User: The target is peptidoglycan-associated lipoprotein from Acidobacteriota: MRVSKSLTPLSLSALLAVGLGVACSKPKPAPAPAPAPAPAPVAAPAPAPAPAGPTAEELAQQRRDAEMKQYAADKAAALKNIHFDFDKSDIMESDRPTLQGIADFMKKYSDVKIQVAGNCDERGTNEYNLALGNRRAAAALDYLKGLGVDESRVSTISYGKEKPLCSDSNEACWSQNRRDEFTATTEHVAQ
The starting antibody Fv, numbered sequentially along each chain: VH: QVHLVQSGAEVKKPGASVKVSCKASGYTSPDNLIHWVRQAPGQRLEWMGWIQVGEGKARYSQKFQDRVTITRDTSASTAYMELSSLRSEDTAVYYCALQRIGEGIDTLDIWGQGTMVTVSS VL: DIVMTQSPDSLAVSLGERATINCKSSQNLLDIYSQKNYLAWYQQKPGQPPKLLFYWASTRASGVPDRFSGSGSGTDFTLTISSLQAEDVAVYYCHQYYALPQTFGGGTKVEIK

In silico complex, binder last:
């Protein structure tokens, strides 16, 4: 903690500006020695340079940093998984708000591109599930196009059953694996 | 139409092994699962495991995992269940059942006729 | 393991009358994402394999007469035969396929009174 209060007491200048009375009619005294030079005025200490406020460049960087922080938050809120019934690629009614949120996010950040990754549970062959994952990713792409997203901003891939979120042999796990994941492949850049 | 035809009845002594076959006629997809389910006389059905036909990956009930082996021969359209170290309580009808991937049904709609396995001294 | 409990163990019903079979699971069989219950019903006659009647609790399998209905959700399920016919004499099993190992109920034997 720097608490520095420097109160220099003003030196009492006892030098009276009152000159002795002038005796105009008396040329008698030898000239008095020249008065000692007045002490140089006590210069106030040079003020410490005030801390400069942020430069225009520093303010611009702060704005870009805040925008990138908001982008990261918006991305995390929007890019949520959607899920599918066993052996189906139809968009579930309960996931329509998620897809709307993704579309709104992409409208807000027009430079962003995303990838949709289709995924399946463990049942069936790798080949079958690669095709099913492709259909799941394509269904999400088609839905986003219907919401006004330019398809050139969305790529698709299928991982089939090769990237499970869990390996338990129950519907709680299988239903989590039946999903599309959304990732940004071109991130927003603040100008 | 898909049918499952199982091997015939077997009589075994305690300590022996049995291998039951399940042949799919009209079987069209390697994506499917073949399940094995047994039923002791007058008892409920008991799930033993499944095999994913195309890749040969099997999953077992923990109760049977150290004694059961489920295999397949894709060229013969046949699944097999082998149960070792047989005991009298293994006396049951053994069924195979098909879970068809790609048909939208996620449970067992096609069953074999069953194979009676009798374990007696 | 998910335990499946059926009641009653046996049921005698007059021809043309209603038969009601209950099944209770030890765990919730409803998946929140699919909004489906992973429960099936089977009919089994002597010397025959099980025949699928319903899956997803209430979805009718092909060829199942309209007098059969499946209902319920979560942990409590019902199979109903609205007007019992002679050919409906069988043992009925519920089956959960929510989790491995898959498990079956103890069965309900339906007879003509």
């Amino acid at each position: 903690m720097r608490v520095s209060k420097s109160l220099t007491p003003l030196s009492l200048s006892a030098l009276l500006a009152v000159g002795l009375g002038v005796a105009c009619s008396k040329p008698k005294p030898a000239p008095a020695p020249a008065p000692a030079p007045a002490p140089a005025p006590v210069a106030a200490p040079a003020p410490a340079p005030a801390p400069a406020g942020p430069t225009a460049e520093e303010l611009a960087q702060q704005r870009r940093d805040a925008e990138m922080k908001q982008y990261a938050a918006d991305k995390a809120a929007a890019l949520k998984n959607i899920h599918f019934d066993f052996d189906k690629s139809d968009i579930m009614e309960s996931d329509r708000p998620t897809l709307q949120g993704i579309a709104d996010f992409m409208k807000k950040y027009s430079d962003v591109k995303i990838q949709v990754a289709g995924n399946c549970d463990e049942r069936g062959t790798n080949e079958y599930n690669l095709a099913l994952g492709n259909r799941r990713a394509a269904a999400a792409l088609d839905y986003l196009k219907g919401l006004g997203v330019d398809e050139s901003r969305v790529s698709t891939i299928s991982y089939g059953k090769e990237k499970p979120l869990c390996s338990d042999s129950n519907e709680a796990c299988w239903s989590q694996n039946r999903r599309d994941e959304f990732t940004a492949t071109t991130e927003h850049v603040a100008q | 139409q898909v049918h499952l035809v199982q091997s015939g009845a077997e009589v075994k002594k305690p300590g022996a092994s049995v291998k039951v076959s399940c042949k799919a006629s009209g079987y069209t997809s390697p994506d499917n699962l073949i399940h094995w389910v047994r039923q002791a006389p007058g008892q409920r059905l008991e799930w033993m495991g499944w095999i994913q036909v195309g890749e040969g990956k099997a999953r077992y009930s923990q109760k049977f995992q150290d004694r059961v082996t489920i295999t397949r021969d894709t060229s013969a359209s046949t699944a097999y269940m082998e149960l070792s170290s047989l005991r009298s309580e293994d006396t049951a009808v053994y069924y195979c059942a098909l879970q068809r991937i790609g048909e939208g049904i996620d449970t067992l709609d096609i069953w074999g006729q069953g194979t009676m396995v009798t374990v007696s001294s | 393991d998910i335990v499946m409990t059926q009641s009653p163990d046996s049921l005698a019903v007059s021809l043309g009358e209603r038969a009601t079979i209950n099944c209770k699971s030890s765990q919730n069989l409803l998946d929140i994402y699919s909004q489906k219950n992973y429960l099936a019903w089977y009919q089994q006659k002597p010397g025959q394999p099980p025949k699928l009647l319903f899956y997803w609790a209430s979805t009718r399998a092909s060829g199942v007469p309209d007098r059969f209905s499946g209902s319920g959700s979560g942990t409590d399920f019902t199979l109903t035969i609205s007007s019992l016919q002679a050919e409906d004499v069988a043992v009925y099993y519920c089956h959960q396929y929510y989790a491995l190992p898959q498990t079956f109920g103890g069965g309900t034997k339906v007879e003509i009174k």

Advisor: All structures and effects on binding described here come from computation rather than laboratory measurement.

User: The first step combines heavy-chain D31Y, L33F and D106E with light-chain L100Y. On the target, D31 contacts T125 and Y128, L33 meets R123, D106 meets F86, and L100 forms a backbone hydrogen bond with S169. What happens?

Advisor: The set is expected to reduce affinity greatly, so the parent remains the starting design. No reliable binding arrangement emerges, leaving the cause unclear.

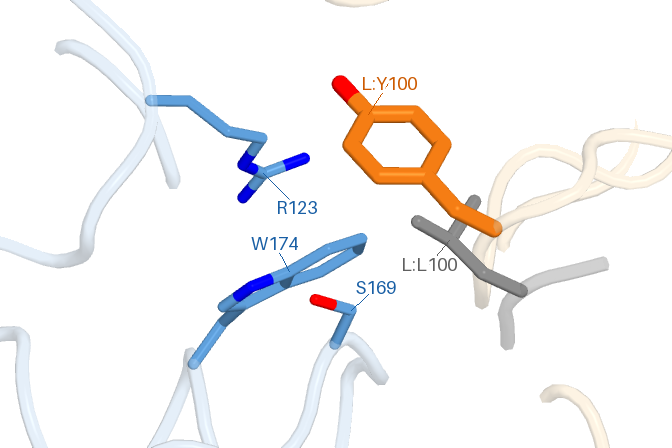
Light-chain L100Y near target R123, S169 and W174, with the old side chain gray, the new one orange and target residues blue. In every panel, a dashed line is a polar contact in that particular model; some don't hold up in repeat predictions, and the text doesn't count them.

User: What about light-chain K36F? The lysine forms a salt bridge with target D85.

Advisor: It is expected to reduce affinity and is dropped. Phenylalanine rests against D85 but cannot pair with its charge, a loss that new contacts elsewhere apparently fail to offset.

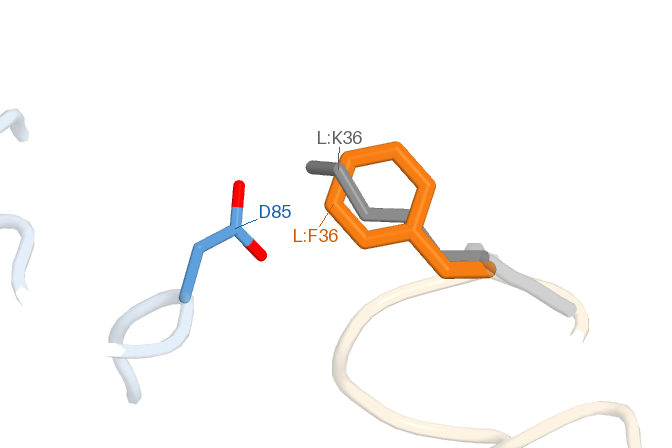
Light-chain K36F beside target D85.

User: Heavy-chain Q99, in CDR-H3, only grazes target F86 and R123. How does Q99L fare?

Advisor: This mutation is expected to enhance affinity, and the variant becomes the parent. Leucine packs against F86, whose aromatic ring probably favors a nonpolar neighbor over a polar amide.

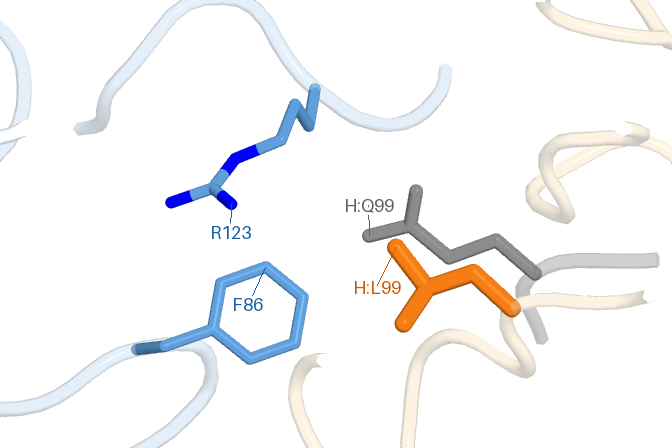
Heavy-chain Q99L with target F86 and R123.

User: And heavy-chain L33F with E103R? L33 lies against target R123, while E103 brushes target D87.

Advisor: A large reduction in affinity is expected, so neither is kept. F33 still meets R123 and the R103 backbone hydrogen-bonds to D87, while light-chain L100 loses contact with target W174. These small shifts do not explain so large an effect.

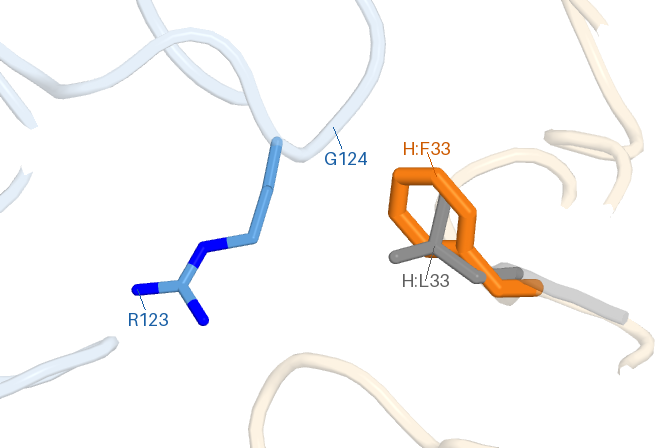
Heavy-chain L33F with target R123 and G124.

User: Heavy-chain P30 has only a glancing contact with target T125. What does P30L do?

Advisor: Affinity is expected to stay about the same, and proline stays. Leucine is just as marginal to the interface, though heavy-chain I101 picks up contacts with target R123 and G124.

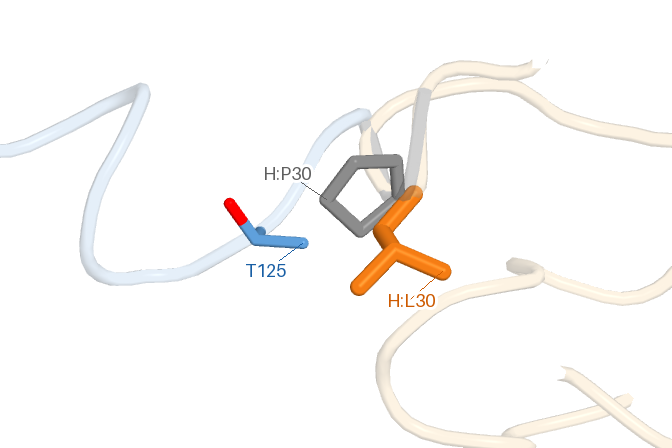
Heavy-chain P30L near target T125.

User: Next are heavy-chain D31E and G102D. D31 hydrogen-bonds to target T125 and touches Y128, and the G102 backbone bonds to target D87.

Advisor: Together they are expected to reduce affinity, so the parent stands. E31 keeps the Y128 contact, but both hydrogen bonds disappear. An aspartate may also be unwelcome near the acidic D87, although the two effects cannot be separated.

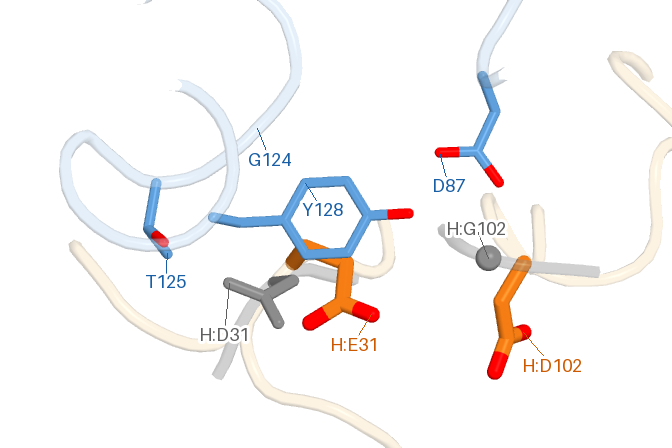
Heavy-chain D31E and G102D with target D87, G124, T125 and Y128.

User: What if heavy-chain L33F accompanies E55Y? L33 contacts target R123, while E55 touches target T125, hydrogen-bonds to the N126 backbone and forms a salt bridge with K161.

Advisor: The pair is expected to reduce affinity sharply and is discarded. The antibody docks differently, with F33 against target E127 and L130, and Y55 against N134. Losing the glutamate's polar anchors could contribute, as could the bulkier residue at 33.

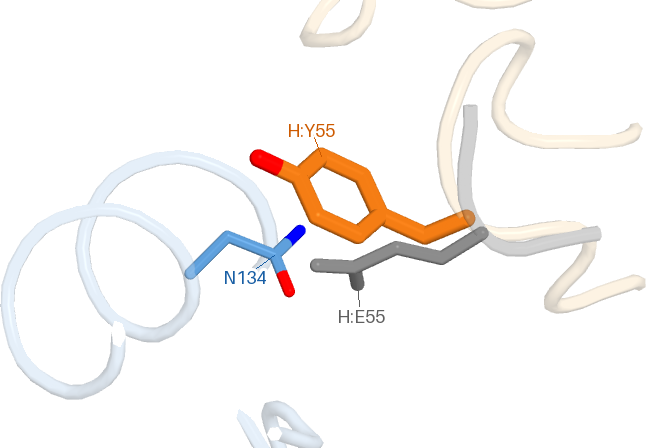
Heavy-chain E55Y and target N134, with the parent superposed on the variant's pose.

User: How about heavy-chain Q52L and I101F? Q52 sits against target G124 and T125, and I101 against target F86 and Y128.

Advisor: Enhanced affinity is expected, and both enter the parent. L52 keeps the same partners, while F101 adds target D87, R123 and G124 to its own. Heavy-chain L33 loses its R123 contact. The broad ring plausibly fills the space between the target's aromatics better, but neither mutation is tested alone.

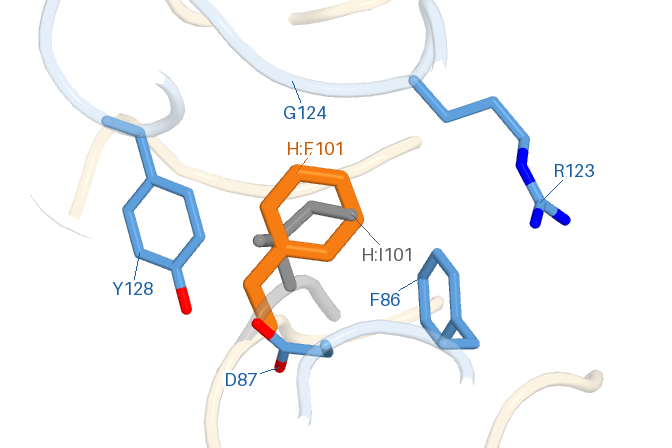
Heavy-chain I101F among target F86, D87, R123, G124 and Y128.

User: Light-chain I32 makes no consistent contact with the target. What comes of I32P?

Advisor: Little change in affinity is expected, so it is not adopted. Proline makes no lasting contact either, and the loop seems to tolerate it.

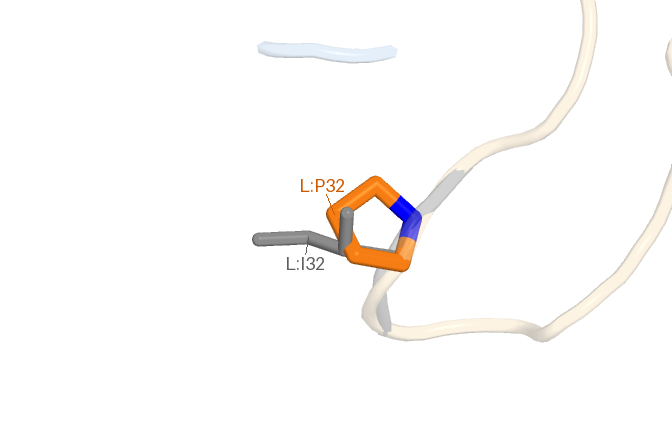
Light-chain I32P, with no target residue close enough to draw.

User: Now heavy-chain G102D joins light-chain D31S, Y33F and Y97F. On the target, G102 bonds to D87, D31 bonds to S175 and sits by E171, Y33 contacts H83, S175 and Q176, and Y97 skims W174.

Advisor: This combination is expected to reduce affinity and is set aside. Both phenylalanines preserve the tyrosines' contacts, and S31 hydrogen-bonds to E171 instead of S175. D102 again lacks the backbone bond to D87, making it a suspect without isolating it.

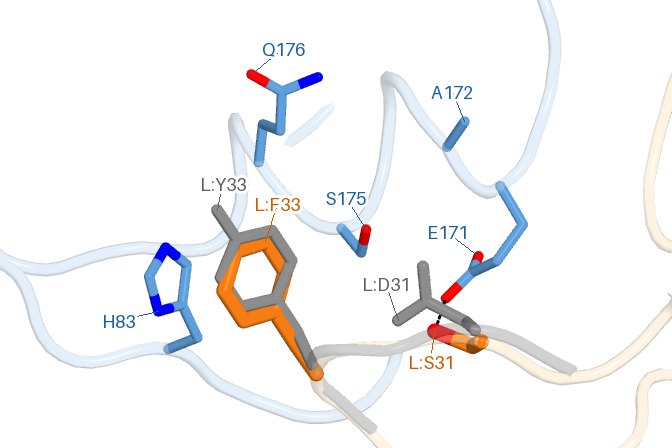
Light-chain Y33F and D31S with target H83, E171, A172, S175 and Q176.

User: Light-chain Y38 packs against target E171 and hydrogen-bonds to it. What does Y38N give?

Advisor: Reduced affinity is expected, so the parent is unchanged. Asparagine still touches E171 but makes no hydrogen bond, probably because it is too short.

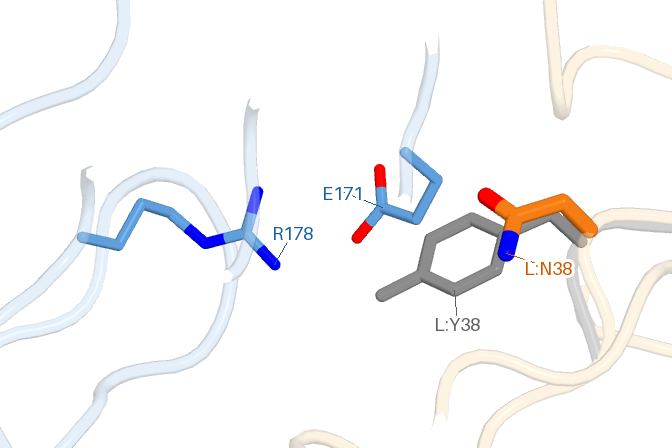
Light-chain Y38N with target E171 and R178.

User: And heavy-chain I105D? The isoleucine only lightly touches target F86.

Advisor: It is expected to reduce affinity greatly and is not kept. D105 has no stable target contact, heavy-chain L99 and F101 both lose F86, and F101 also loses R123. Heavy-chain R100 and D106 gain salt bridges to target D87 and K88, apparently without compensating. The isoleucine may hold CDR-H3 in shape for nonpolar packing.

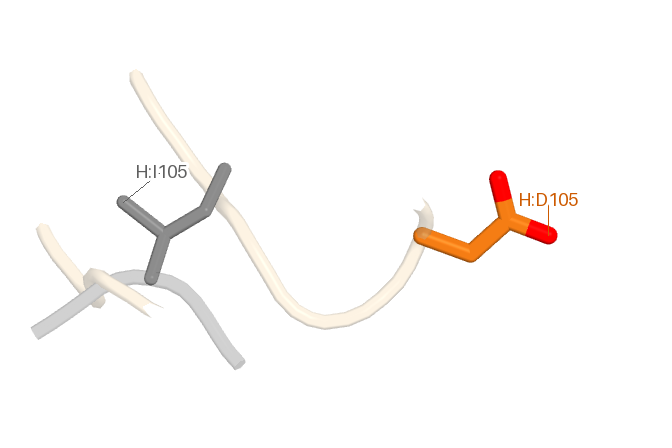
Heavy-chain I105D, with the parent superposed on the variant's pose and no target residue close enough to draw.

User: What of heavy-chain D31S with light-chain Y38S? D31 bonds to target T125 and touches Y128, while Y38 bonds to target E171.

Advisor: The two are expected to reduce affinity steeply, and both are dropped. The heavy-chain serine still touches Y128, but both hydrogen bonds go and the antibody shifts. Heavy-chain W50 loses target R123, and L99 and F101 lose F86. Shortening two separate anchors may unsettle the whole interface.

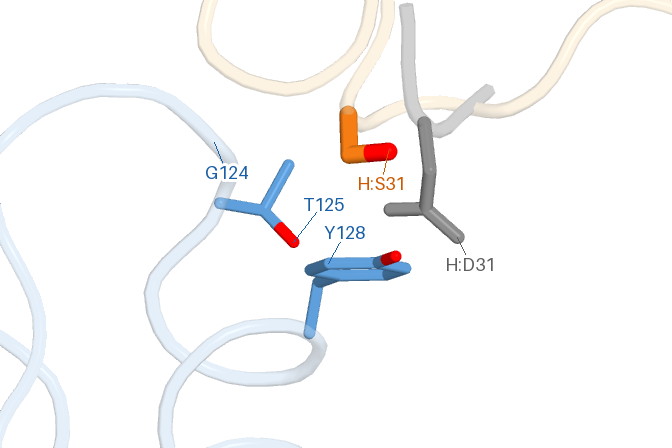
Heavy-chain D31S with target G124, T125 and Y128.

User: Take heavy-chain D31Y and L52D with light-chain Y38K and A61F. On the target, D31 contacts T125 and Y128, L52 meets G124 and T125, Y38 bonds to E171, and A61 has no regular partner.

Advisor: These are expected to enhance affinity, and all four pass into the parent. Y31 packs against target T125, E127 and Y128 and hydrogen-bonds to E127, while D52 bonds to the T125 backbone. K38 forms salt bridges with target D85 and E171, despite lying near the positive R178. F61 makes no steady contact. The added polar pairings plausibly help, but no single mutation can take the credit, and D31Y also appears in the unfavorable first step.

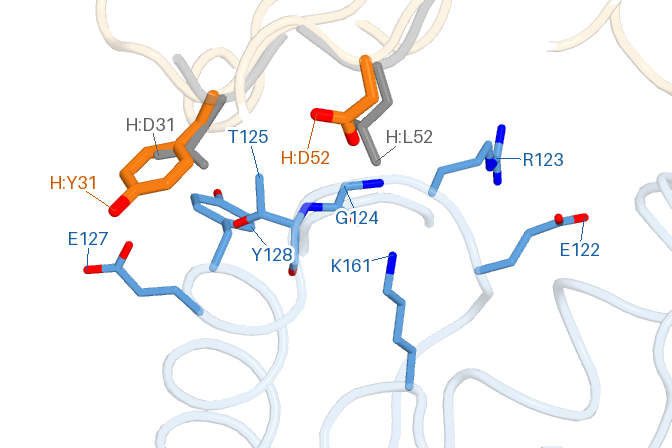
Heavy-chain D31Y and L52D with target R123, G124, T125, E127, Y128 and K161.

User: What about heavy-chain F101G with light-chain D31Y? F101 contacts target F86, D87, R123, G124 and Y128. D31 lies near the target's acidic D85 and E171, hydrogen-bonds to S175 and forms a salt bridge with R178.

Advisor: A large drop in affinity is expected, so the parent stays. No dependable pose is found. Removing the central ring and a charged partner for R178 could both contribute.

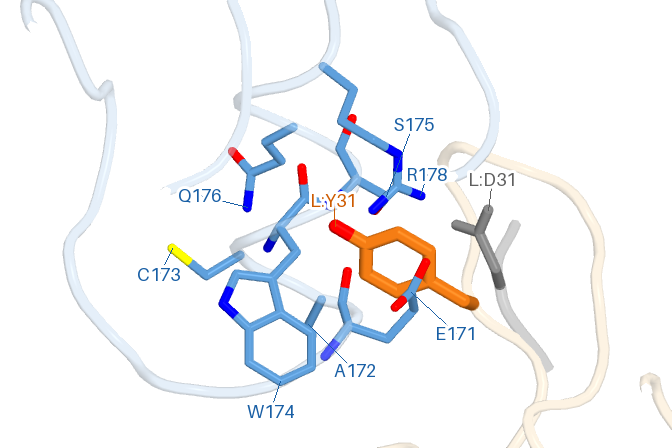
Light-chain D31Y near target E171, S175, Q176 and R178, with the variant superposed on the parent's pose.

User: Which design is best overall?

Advisor: It carries heavy-chain D31Y, Q52D, Q99L and I101F with light-chain Y38K and A61F. Its interface is confidently modelled, and its affinity is expected to be greatly enhanced over the start: VH: QVHLVQSGAEVKKPGASVKVSCKASGYTSPYNLIHWVRQAPGQRLEWMGWIDVGEGKARYSQKFQDRVTITRDTSASTAYMELSSLRSEDTAVYYCALLRFGEGIDTLDIWGQGTMVTVSS VL: DIVMTQSPDSLAVSLGERATINCKSSQNLLDIYSQKNKLAWYQQKPGQPPKLLFYWASTRFSGVPDRFSGSGSGTDFTLTISSLQAEDVAVYYCHQYYALPQTFGGGTKVEIK

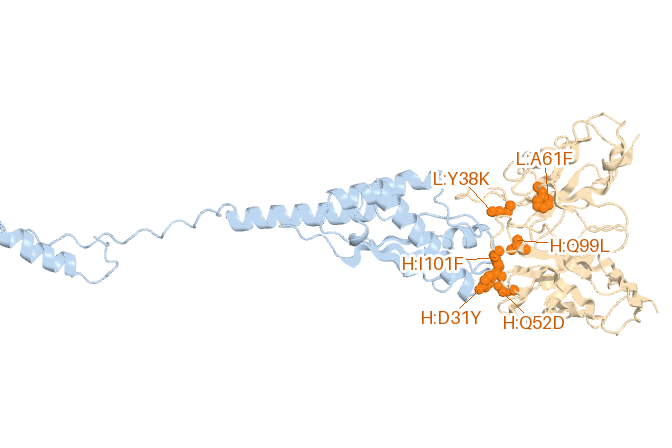
The final complex, with the target pale blue, the antibody pale orange and side chains that differ from the start as orange spheres.

User: What does this target want from a binder?

Advisor: The predictions favor nonpolar packing around target F86 and Y128, with leucine at heavy-chain 99, phenylalanine at 101 and isoleucine retained at 105. Heavy-chain G102 supplies backbone hydrogen bonds to target D87 and Y128.

Around this core they favor matched polar partners. Light-chain K36 pairs with target D85, and light-chain 38 seems to need a long side chain that can bond to E171, such as tyrosine or lysine. In the best design, heavy-chain Y31 and D52 hydrogen-bond to target E127 and T125, heavy-chain E55 and R59 pair with target K161 and E122, and light-chain D31 pairs with target R178.

The predictions argue against aspartate at heavy-chain 105, phenylalanine at light-chain 36 and short side chains at light-chain 38. Heavy-chain L33F and G102D also warrant caution: every variant carrying either is expected to reduce affinity, though neither appears alone.